The target is a bacterial hemolysin.

Target sequence: MIRRLKVPLAVGLMALCMFAHEALAQTQPAPQLANPASVRCIEKGGTLRIERRPDGGQYGVCVFVDNYQCEEWALFRGECPAGGLRVTGYITPAARYCAITGGRYTVVAKSGTADEQGSCALPGGKACDADAYYSGTCRR

Starting minibinder sequence: GILRFIRIVIRILRRAIRIVDREIDRGTEYFRFNPYPNNPTPEQVRVINRIVQLIELLKQLKEQLKAAKAAEKAAQ

Structure prediction before any mutation:
């Protein structure tokens, strides 16, 4: 009647020690030294290039073969296709910025000239003047 | 009716998508002027993780909206 074998308790203590060691190892951070959008660019075979908006803001462009491009977060979000999109038809910096960030660019005035003006329909449903979007004064 | 209910769900989903999309944009705009370093601060890690979580939520909301729009078309 008094044989209360402590085997389950000893097994429980060893299991608790093993869990404590595994818990301490699990507190080690995963590799998180790089921006995940930039990592995805490299994983998809692109090369990251840093560019600046007129307001001084920096953004990463993932550049693929034949100069196909995506802005790095648009690539990560799936709003710009893997392998990039062709940019030769976007003749102004604002038009290209609209396209590579996942927007739909539409020419509004002065088509085909250096002074071309356009609208950027953004994936969130808002439309911006393309120059305002590129300079950071109209956003998603 | 069912069609009215589906249209209410679509409206709610569109609003939720706009809100989440703006929050993602605020996060990525933070890094336009605070470039993500090789050794990020704990705060920068939290912002990146939030952006990634919101992107996943946005994908789920867009899938739900697509399904709701298909249901609306079928009910017309």
């Amino acid at each position: 009647m008094i044989r209360r074998l402590k085997v389950p308790l000893a097994v429980g203590l060893m299991a608790l020690c093993m869990f404590a060691h595994e818990a301490l190892a699990q507190t080690q951070p995963a590799p998180q030294l790089a921006n995940p959008a930039s990592v995805r660019c490299i994983e998809k075979g692109g090369t990251l290039r840093i560019e600046r908006r007129p307001d001084g803001g920096q953004y990463g462009v993932c550049v693929f073969v034949d100069n196909y491009q995506c802005e790095e977060w648009a690539l990560f979000r799936g709003e710009c296709p893997a392998g990039g999109l062709r940019v030769t038809g976007y003749i102004t910096p604002a038009a290209r910025y609209c396209a590579i960030t996942g927007g739909r660019y539409t020419v509004v005035a002065k088509s085909g000239t250096a002074d071309e003006q356009g609208s950027c329909a953004l994936p969130g449903g808002k439309a911006c003047d393309a120059d305002a979007y590129y300079s950071g004064t109209c956003r998603r | 009716g069912i069609l009215r209910f589906i249209r209410i769900v679509i409206r709610i989903l569109r609003r939720a998508i706009r809100i989440v999309d703006r929050e993602i944009d605020r996060g990525t705009e933070y890094f336009r002027f605070n470039p993500y370093p090789n050794n990020p601060t704990p705060e920068q890690v939290r912002v990146i993780n939030r952006i990634v979580q919101l992107i996943e939520l946005l994908k789920q909301l867009k899938e739900q909206l697509k399904a709701a729009k298909a249901a609306e078309k079928a009910a017309q």

All structures and binding outcomes described here are computed rather than measured.

## Round 1: E29D

Does the binder swap E29D make the predicted association with the target less stable? Yes, much less stable.

In the binder's first helix, E29 forms salt bridges with target R53 and R139 and rests against R139. Aspartate, one carbon shorter, keeps only the R139 bridge, and the binder shifts. Reach seems to matter in this setting. The starting design remains the parent, the best design so far.

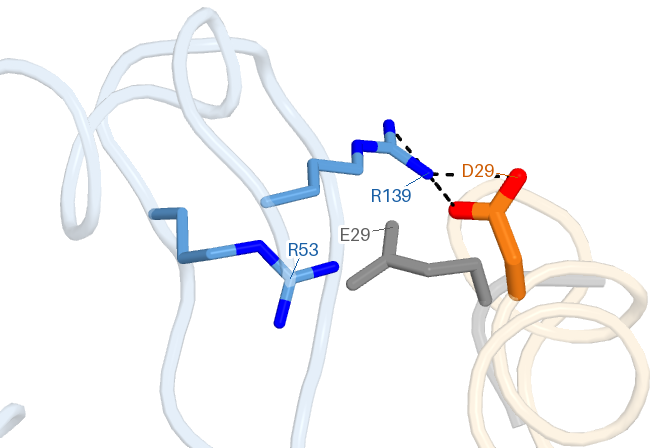
E29D beside target R53 and R139, with the old side chain gray, the new one orange and target residues blue. Throughout, dashed lines are the polar contacts of just the one model drawn; the description keeps to bonds found in a majority of the models.

## Round 2: T28I, E29D, R32Y

How do T28I, E29D and R32Y together change affinity? They are predicted to raise it, and all three enter the parent.

Binder R32 pairs with target E71 but sits near the like charge of target R53. Tyrosine instead lies against R53 and hydrogen-bonds to E71, while keeping contact with target G57 and Y59 and the backbone bond to Q58. Binder I28 touches target W73, as threonine does, and D29 now reaches both target R53 and R139. Relieving repulsion may help, though no swap is isolated. A swap that hurts alone can still belong to a better combination.

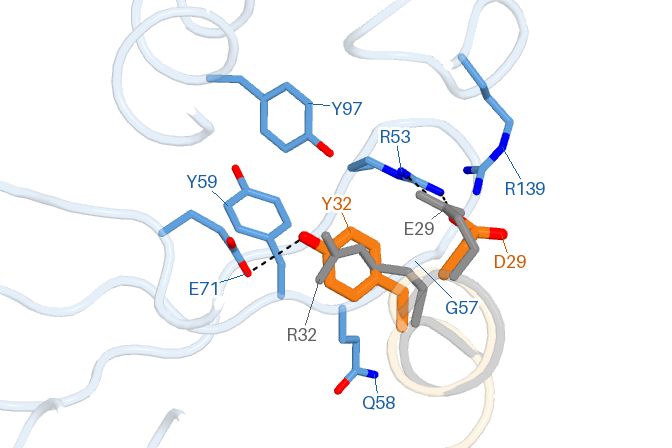
R32Y and E29D among target R53, Q58, Y59, E71 and R139.

## Round 3: P37R

If we introduce P37R, does predicted binding go down? No, it goes up, and R37 joins the parent.

The binder's loop proline has no lasting target contact. Arginine touches target L48 and makes a backbone hydrogen bond with target N35, while binder P40 gains contact with target Q32. Replacing proline frees the backbone and supplies an amide hydrogen, which may matter more than the new charge.

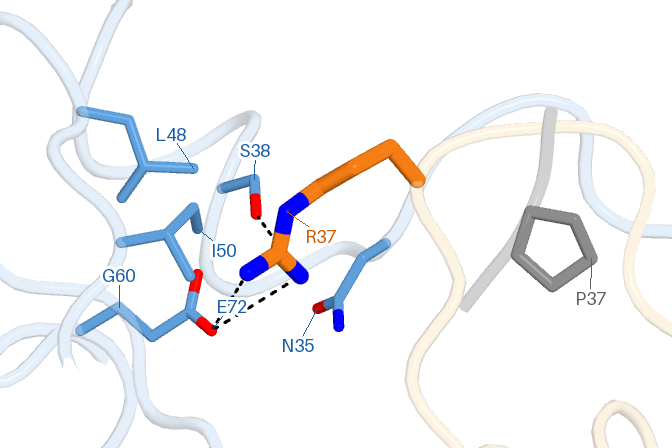
P37R near target N35 and L48, with the old binder laid onto the new pose.

## Round 4: V9W, Y32N, Y36L

Are V9W, Y32N and Y36L worth keeping? They make little difference to predicted binding, so the parent stays.

Binder N32 keeps the backbone bond to target Q58 but loses target R53, Y59 and E71, and the pose moves. Binder L36 covers target A34 and N35 as tyrosine does, and position 9 stays uninvolved. The contacts do not explain why the losses cost so little.

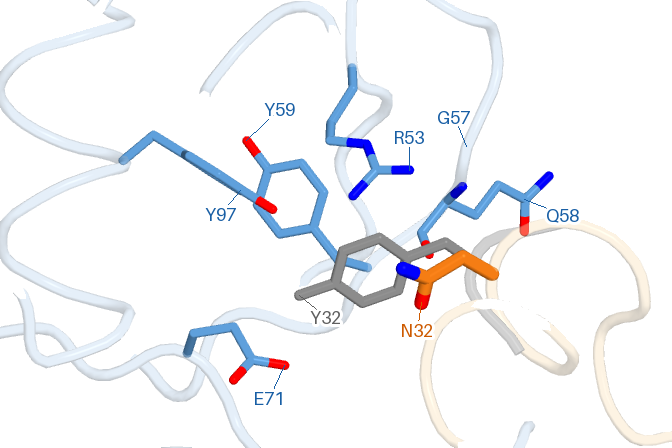
Y32N beside target R53, G57, Q58, Y59 and E71.

## Round 5: D25Y, D29Y, Y36M

Do D25Y, D29Y and Y36M destabilize the modelled complex? Yes, severely, and they are discarded.

In the parent, binder D25 touches target R140, D29 pairs with target R53 and R139, and Y36 meets target A34 and N35. The variant cannot be placed reliably, so its contacts are unknown. Removing acids that face arginines is a plausible cause.

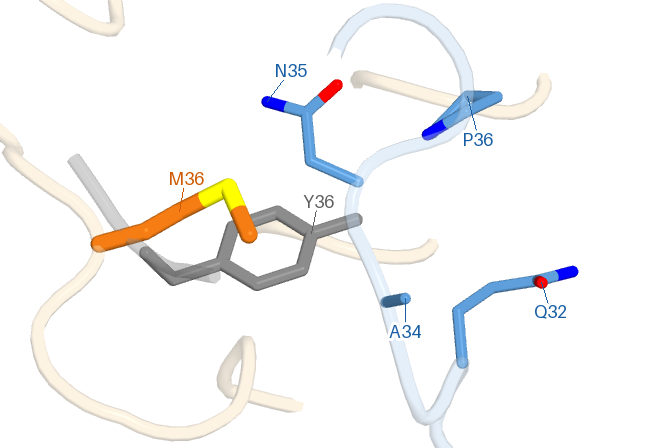
Y36M near target A34 and N35, with the variant laid onto the parent's pose.

## Round 6: D25Y, Y32R, Q53R

What do D25Y, Y32R and Q53R do to affinity? They are expected to lower it, so the parent stands.

Binder R32 regains its salt bridge to target E71 but again brings positive charge near target R53. Binder Y25 still touches target R140, and the binder's own R53 finds no steady partner. Renewed repulsion may contribute, as may binder D29 no longer resting against target R139.

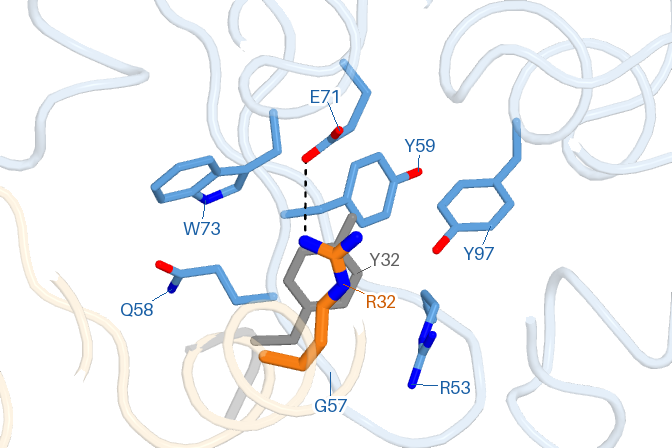
Y32R among target R53, G57, Q58, Y59 and E71.

## Round 7: Y32T

With Y32T alone, does predicted binding drop? Yes, it drops, and tyrosine stays.

Threonine keeps target G57 and the backbone bond to Q58, but loses the ring's packing against R53, Q58 and Y59 and its hydrogen bond to E71. Binder D29 also loses its bridge to target R53. New bridges from binder D25 to target R77 and R140 apparently cannot compensate.

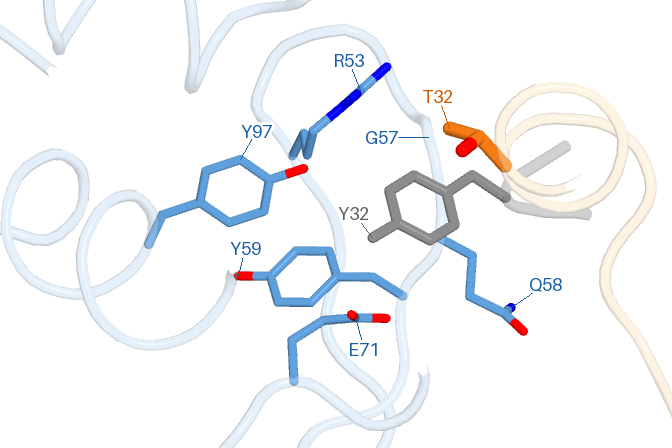
Y32T beside target R53, G57, Q58, Y59 and E71.

## Round 8: Y32H, F33R, N38K

Should we keep or cut Y32H, F33R and N38K? Cut them, since computed binding worsens.

Binder H32 hydrogen-bonds to target R53 but gives up E71 and G57. Binder R33 trades phenylalanine's packing along target D55, G56 and G57 for a salt bridge to D55, close to the positive target R53. Position 38 only grazes the target either way. The pose shifts, and both lost packing and repulsion could contribute.

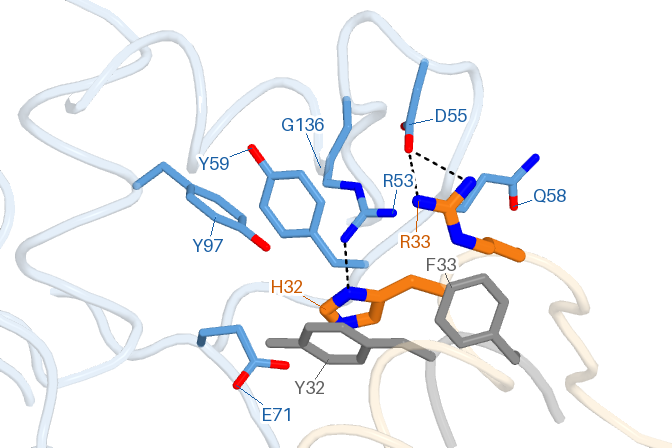
Y32H and F33R near target R53, D55, Q58, Y59 and E71.

## Round 9: E56R, L57Y, L61G

Is the predicted association less stable with E56R, L57Y and L61G? Yes, far less, and none is kept.

These positions in the binder's second helix have no steady target contacts in the parent, and the variant has no reliable pose, so contacts offer no explanation. Glycine tends to destabilize helices, making damage to the binder's fold one possibility.

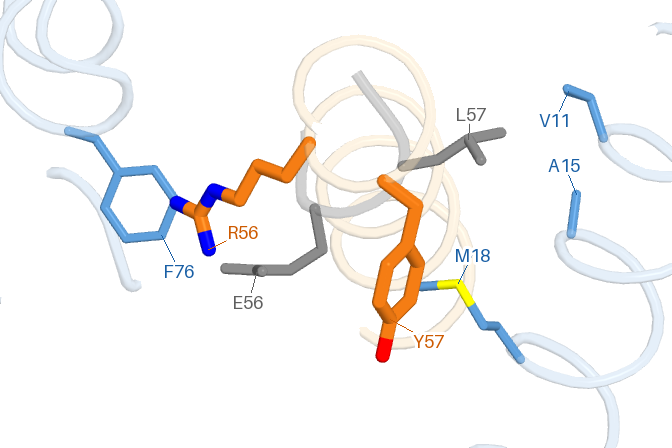
L57Y and E56R with target V11, A15, M18 and F76, the variant laid onto the parent's pose.

## Round 10: Q53Y

How does Q53Y change predicted affinity? It leaves it about the same, and the parent is retained.

Neither side chain at binder position 53 engages the target steadily. Binder P40 loses target Q32 and binder V52 loses target F76, with no evident net cost.

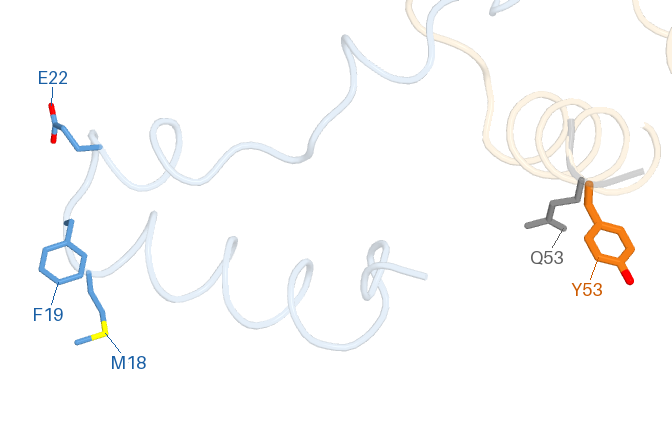
Q53Y with target M18, F19 and E22.

## Round 11: F33H

If we make F33H, does modelled binding fall? No, it rises, and H33 is carried forward.

Binder F33 lies along target D55, G56 and G57. Histidine keeps the G57 contact and hydrogen-bonds to D55. A ring with a polar nitrogen seems to suit this acidic turn, even though binder D29 now sits near the like charge of target D55.

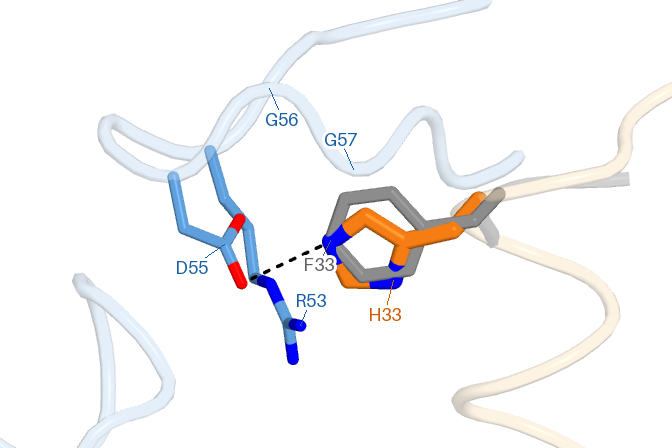
F33H beside target R53, D55, G56 and G57.

## Round 12: I55K

What is the call on I55K? Cut it, because predicted binding is far worse.

Binder I55 nestles against target W73, F76 and R77. With lysine, no trustworthy placement emerges. It would put a positive charge on a largely nonpolar patch beside an arginine, a likely mismatch.

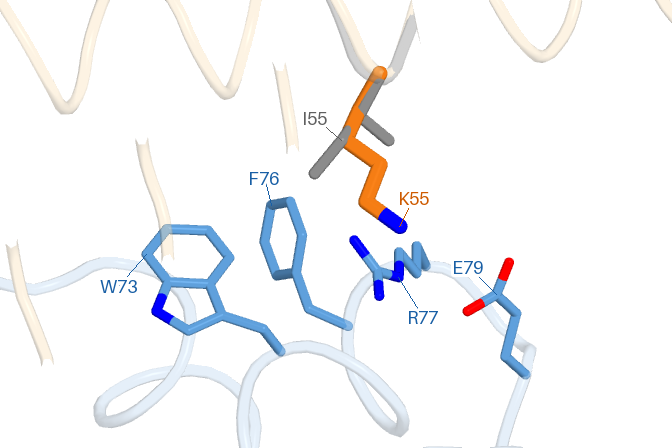
I55K near target W73, F76, R77 and E79, with the variant laid onto the parent's pose.

## Round 13: G1D, F31L, V45Q

Do G1D, F31L and V45Q make the complex less stable? No, computed stability is about the same, and the parent stays.

Binder positions 1 and 45 have no lasting target contact before or after, and either residue at 31 merely brushes target W73. These peripheral sites appear tolerant, although binder I48 loses its contact with target W73.

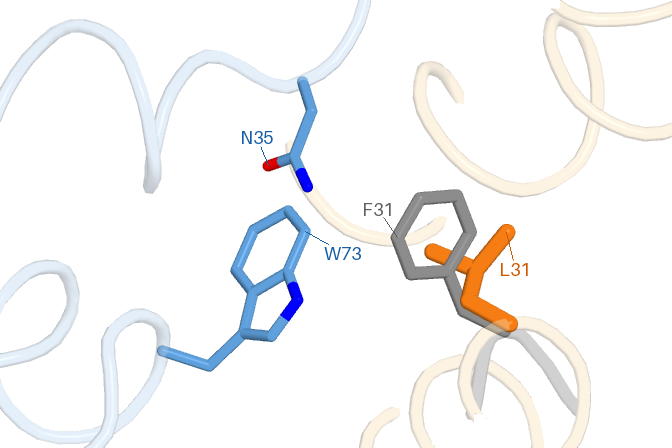
F31L near target N35 and W73.

## Round 14: Y32L

How does Y32L affect affinity? It is predicted to lower it, so Y32 remains.

Leucine preserves target G57 and the backbone bond to Q58, but loses the broader packing and the hydrogen bond to E71. The binder shifts, gaining contacts with target R77 while its D25 and D29 lose bridges to target R139 and R53, respectively. Nonpolar bulk alone seems a poor substitute for tyrosine's ring and hydroxyl.

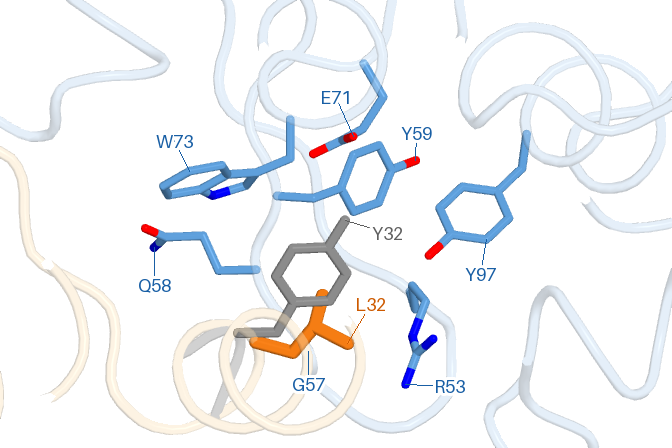
Y32L among target R53, G57, Q58, Y59 and E71.

## Round 15: R37V

Does predicted binding go down with R37V? No, it holds steady, and the parent keeps R37.

In the current parent, binder R37 no longer has a steady target contact, and valine makes none either. This fits the idea that the gain in round 3 comes from removing proline.

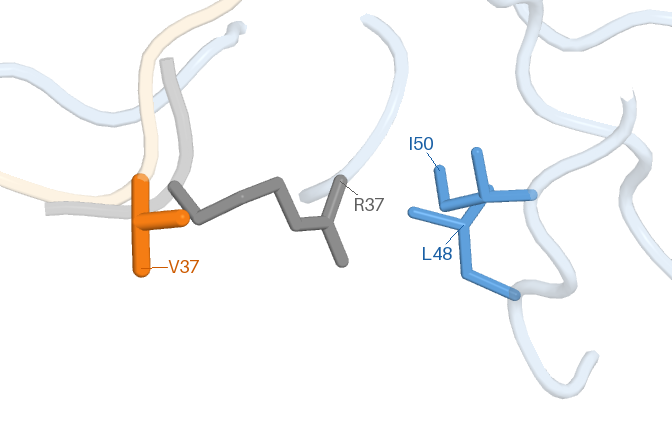
R37V near target L48 and I50.

## Round 16: D25L

Is D25L one to keep or to cut? One to cut, as modelled binding worsens sharply.

Binder D25 bridges to target R139 and leans on R140. Leucine, similar in shape but uncharged, keeps only the R140 contact, and the pose moves. The charge is probably what matters, and new contacts from binder D21 and I24 to target R77 do not make up for it.

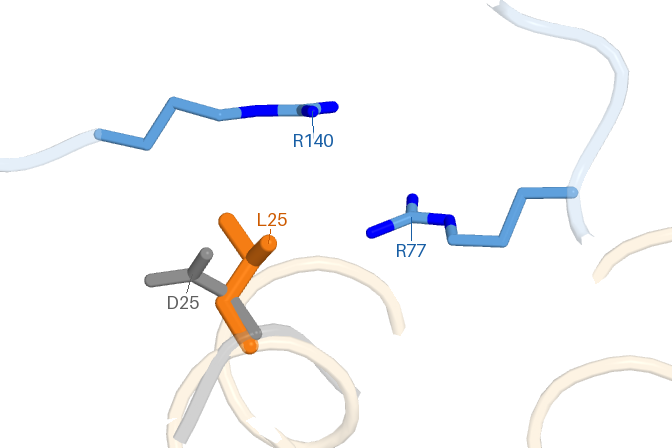
D25L near target R77 and R140, with the old binder laid onto the new pose.

## Round 17: Y32R, Y36L, R37E

Do Y32R, Y36L and R37E weaken the predicted association? Yes, greatly, and all are dropped.

The variant's placement is too uncertain to read contacts from. In the parent, binder Y32 is extensively engaged, Y36 touches target A34, and R37 is free. Returning arginine to the neighborhood of target R53 is a reasonable suspect, but the loop swaps may share the blame.

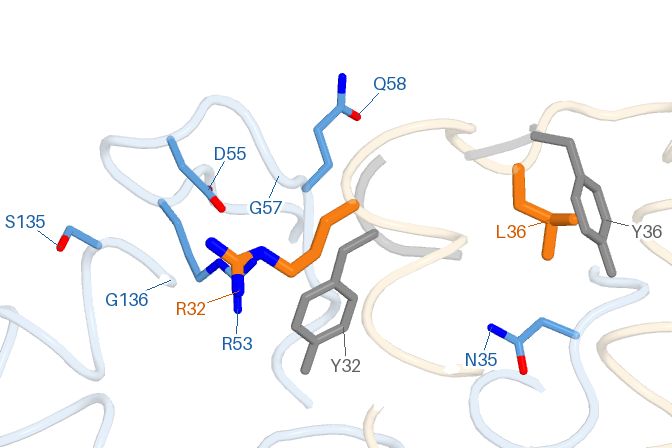
Y32R and Y36L near target N35, R53, G57 and Q58, with the variant laid onto the parent's pose.

## Round 18: I51L

What does I51L do to expected affinity? It leaves it essentially unchanged, and I51 stays.

Both binder side chains rest against target W73. They are equally large and nonpolar, and this contact seems indifferent to where the chain branches.

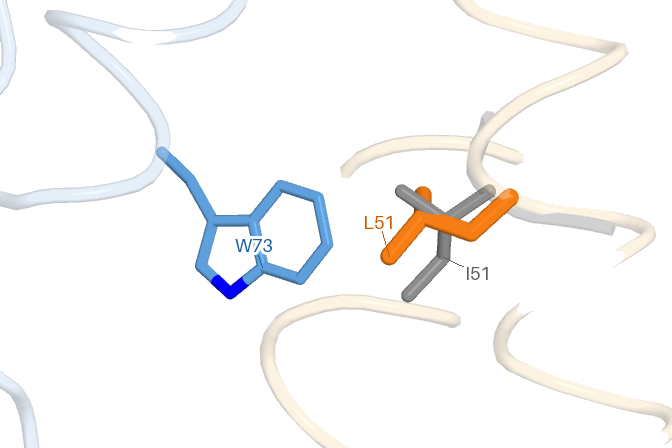
I51L beside target W73.

## Round 19: I55M

If we introduce I55M, does predicted binding decline? Yes, it declines, and the parent keeps I55.

Methionine still reaches target W73, F76 and R77, but binder V52 loses contact with target F76. The penalty is milder than with lysine, suggesting that nonpolar character helps and that compact, branched isoleucine fits better than a flexible chain.

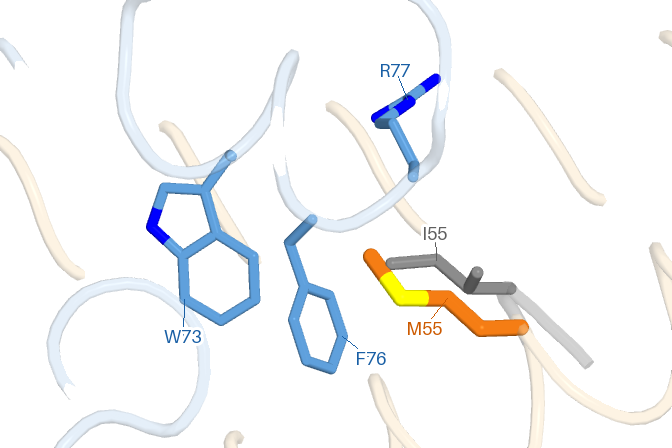
I55M beside target W73, F76 and R77.

## What the predictions favor

The best design is the parent from round 11. It carries T28I, E29D, R32Y, F33H and P37R, and is predicted to bind far better than the start, with a confidently modelled interface.

Final sequence: GILRFIRIVIRILRRAIRIVDREIDRGIDYFYHNPYRNNPTPEQVRVINRIVQLIELLKQLKEQLKAAKAAEKAAQ

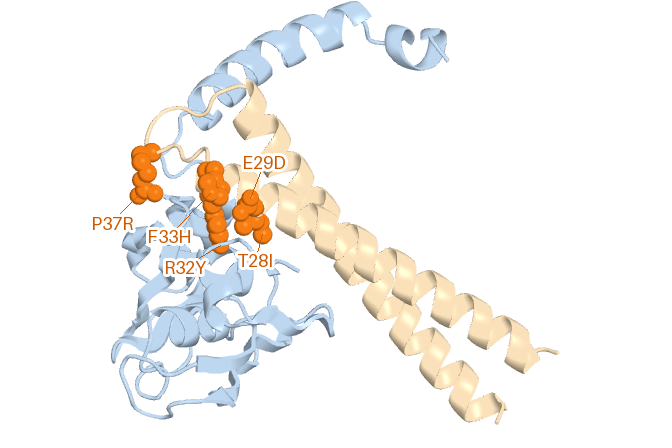
The whole final complex, with the target pale blue, the binder pale orange and side chains that differ from the start as orange spheres.

Along the binder's first helix, the predictions favor acids at 21, 25 and 29, facing target R53, R139 and R140. The evidence is clearest for D25, while D21 is untested and shortening 29 to aspartate is tolerated only alongside I28 and Y32. They favor tyrosine at binder position 32, lying against target R53 and G57 through Y59 and hydrogen-bonding to E71, and histidine at 33, hydrogen-bonding to target D55. Binder position 37 does about equally well with arginine or valine in place of proline.

Nonpolar side chains at binder positions 28, 48, 51, 52 and 55 cover the patch around target W73 and F76. Position 51 accepts leucine, while 55 prefers isoleucine among those tried. The predictions argue against removing the acids at 25 and 29, putting threonine or leucine at 32, or placing lysine at 55. Less certainly, since the swaps come in groups, they also disfavor positive charge near target R53 and glycine within the binder's second helix.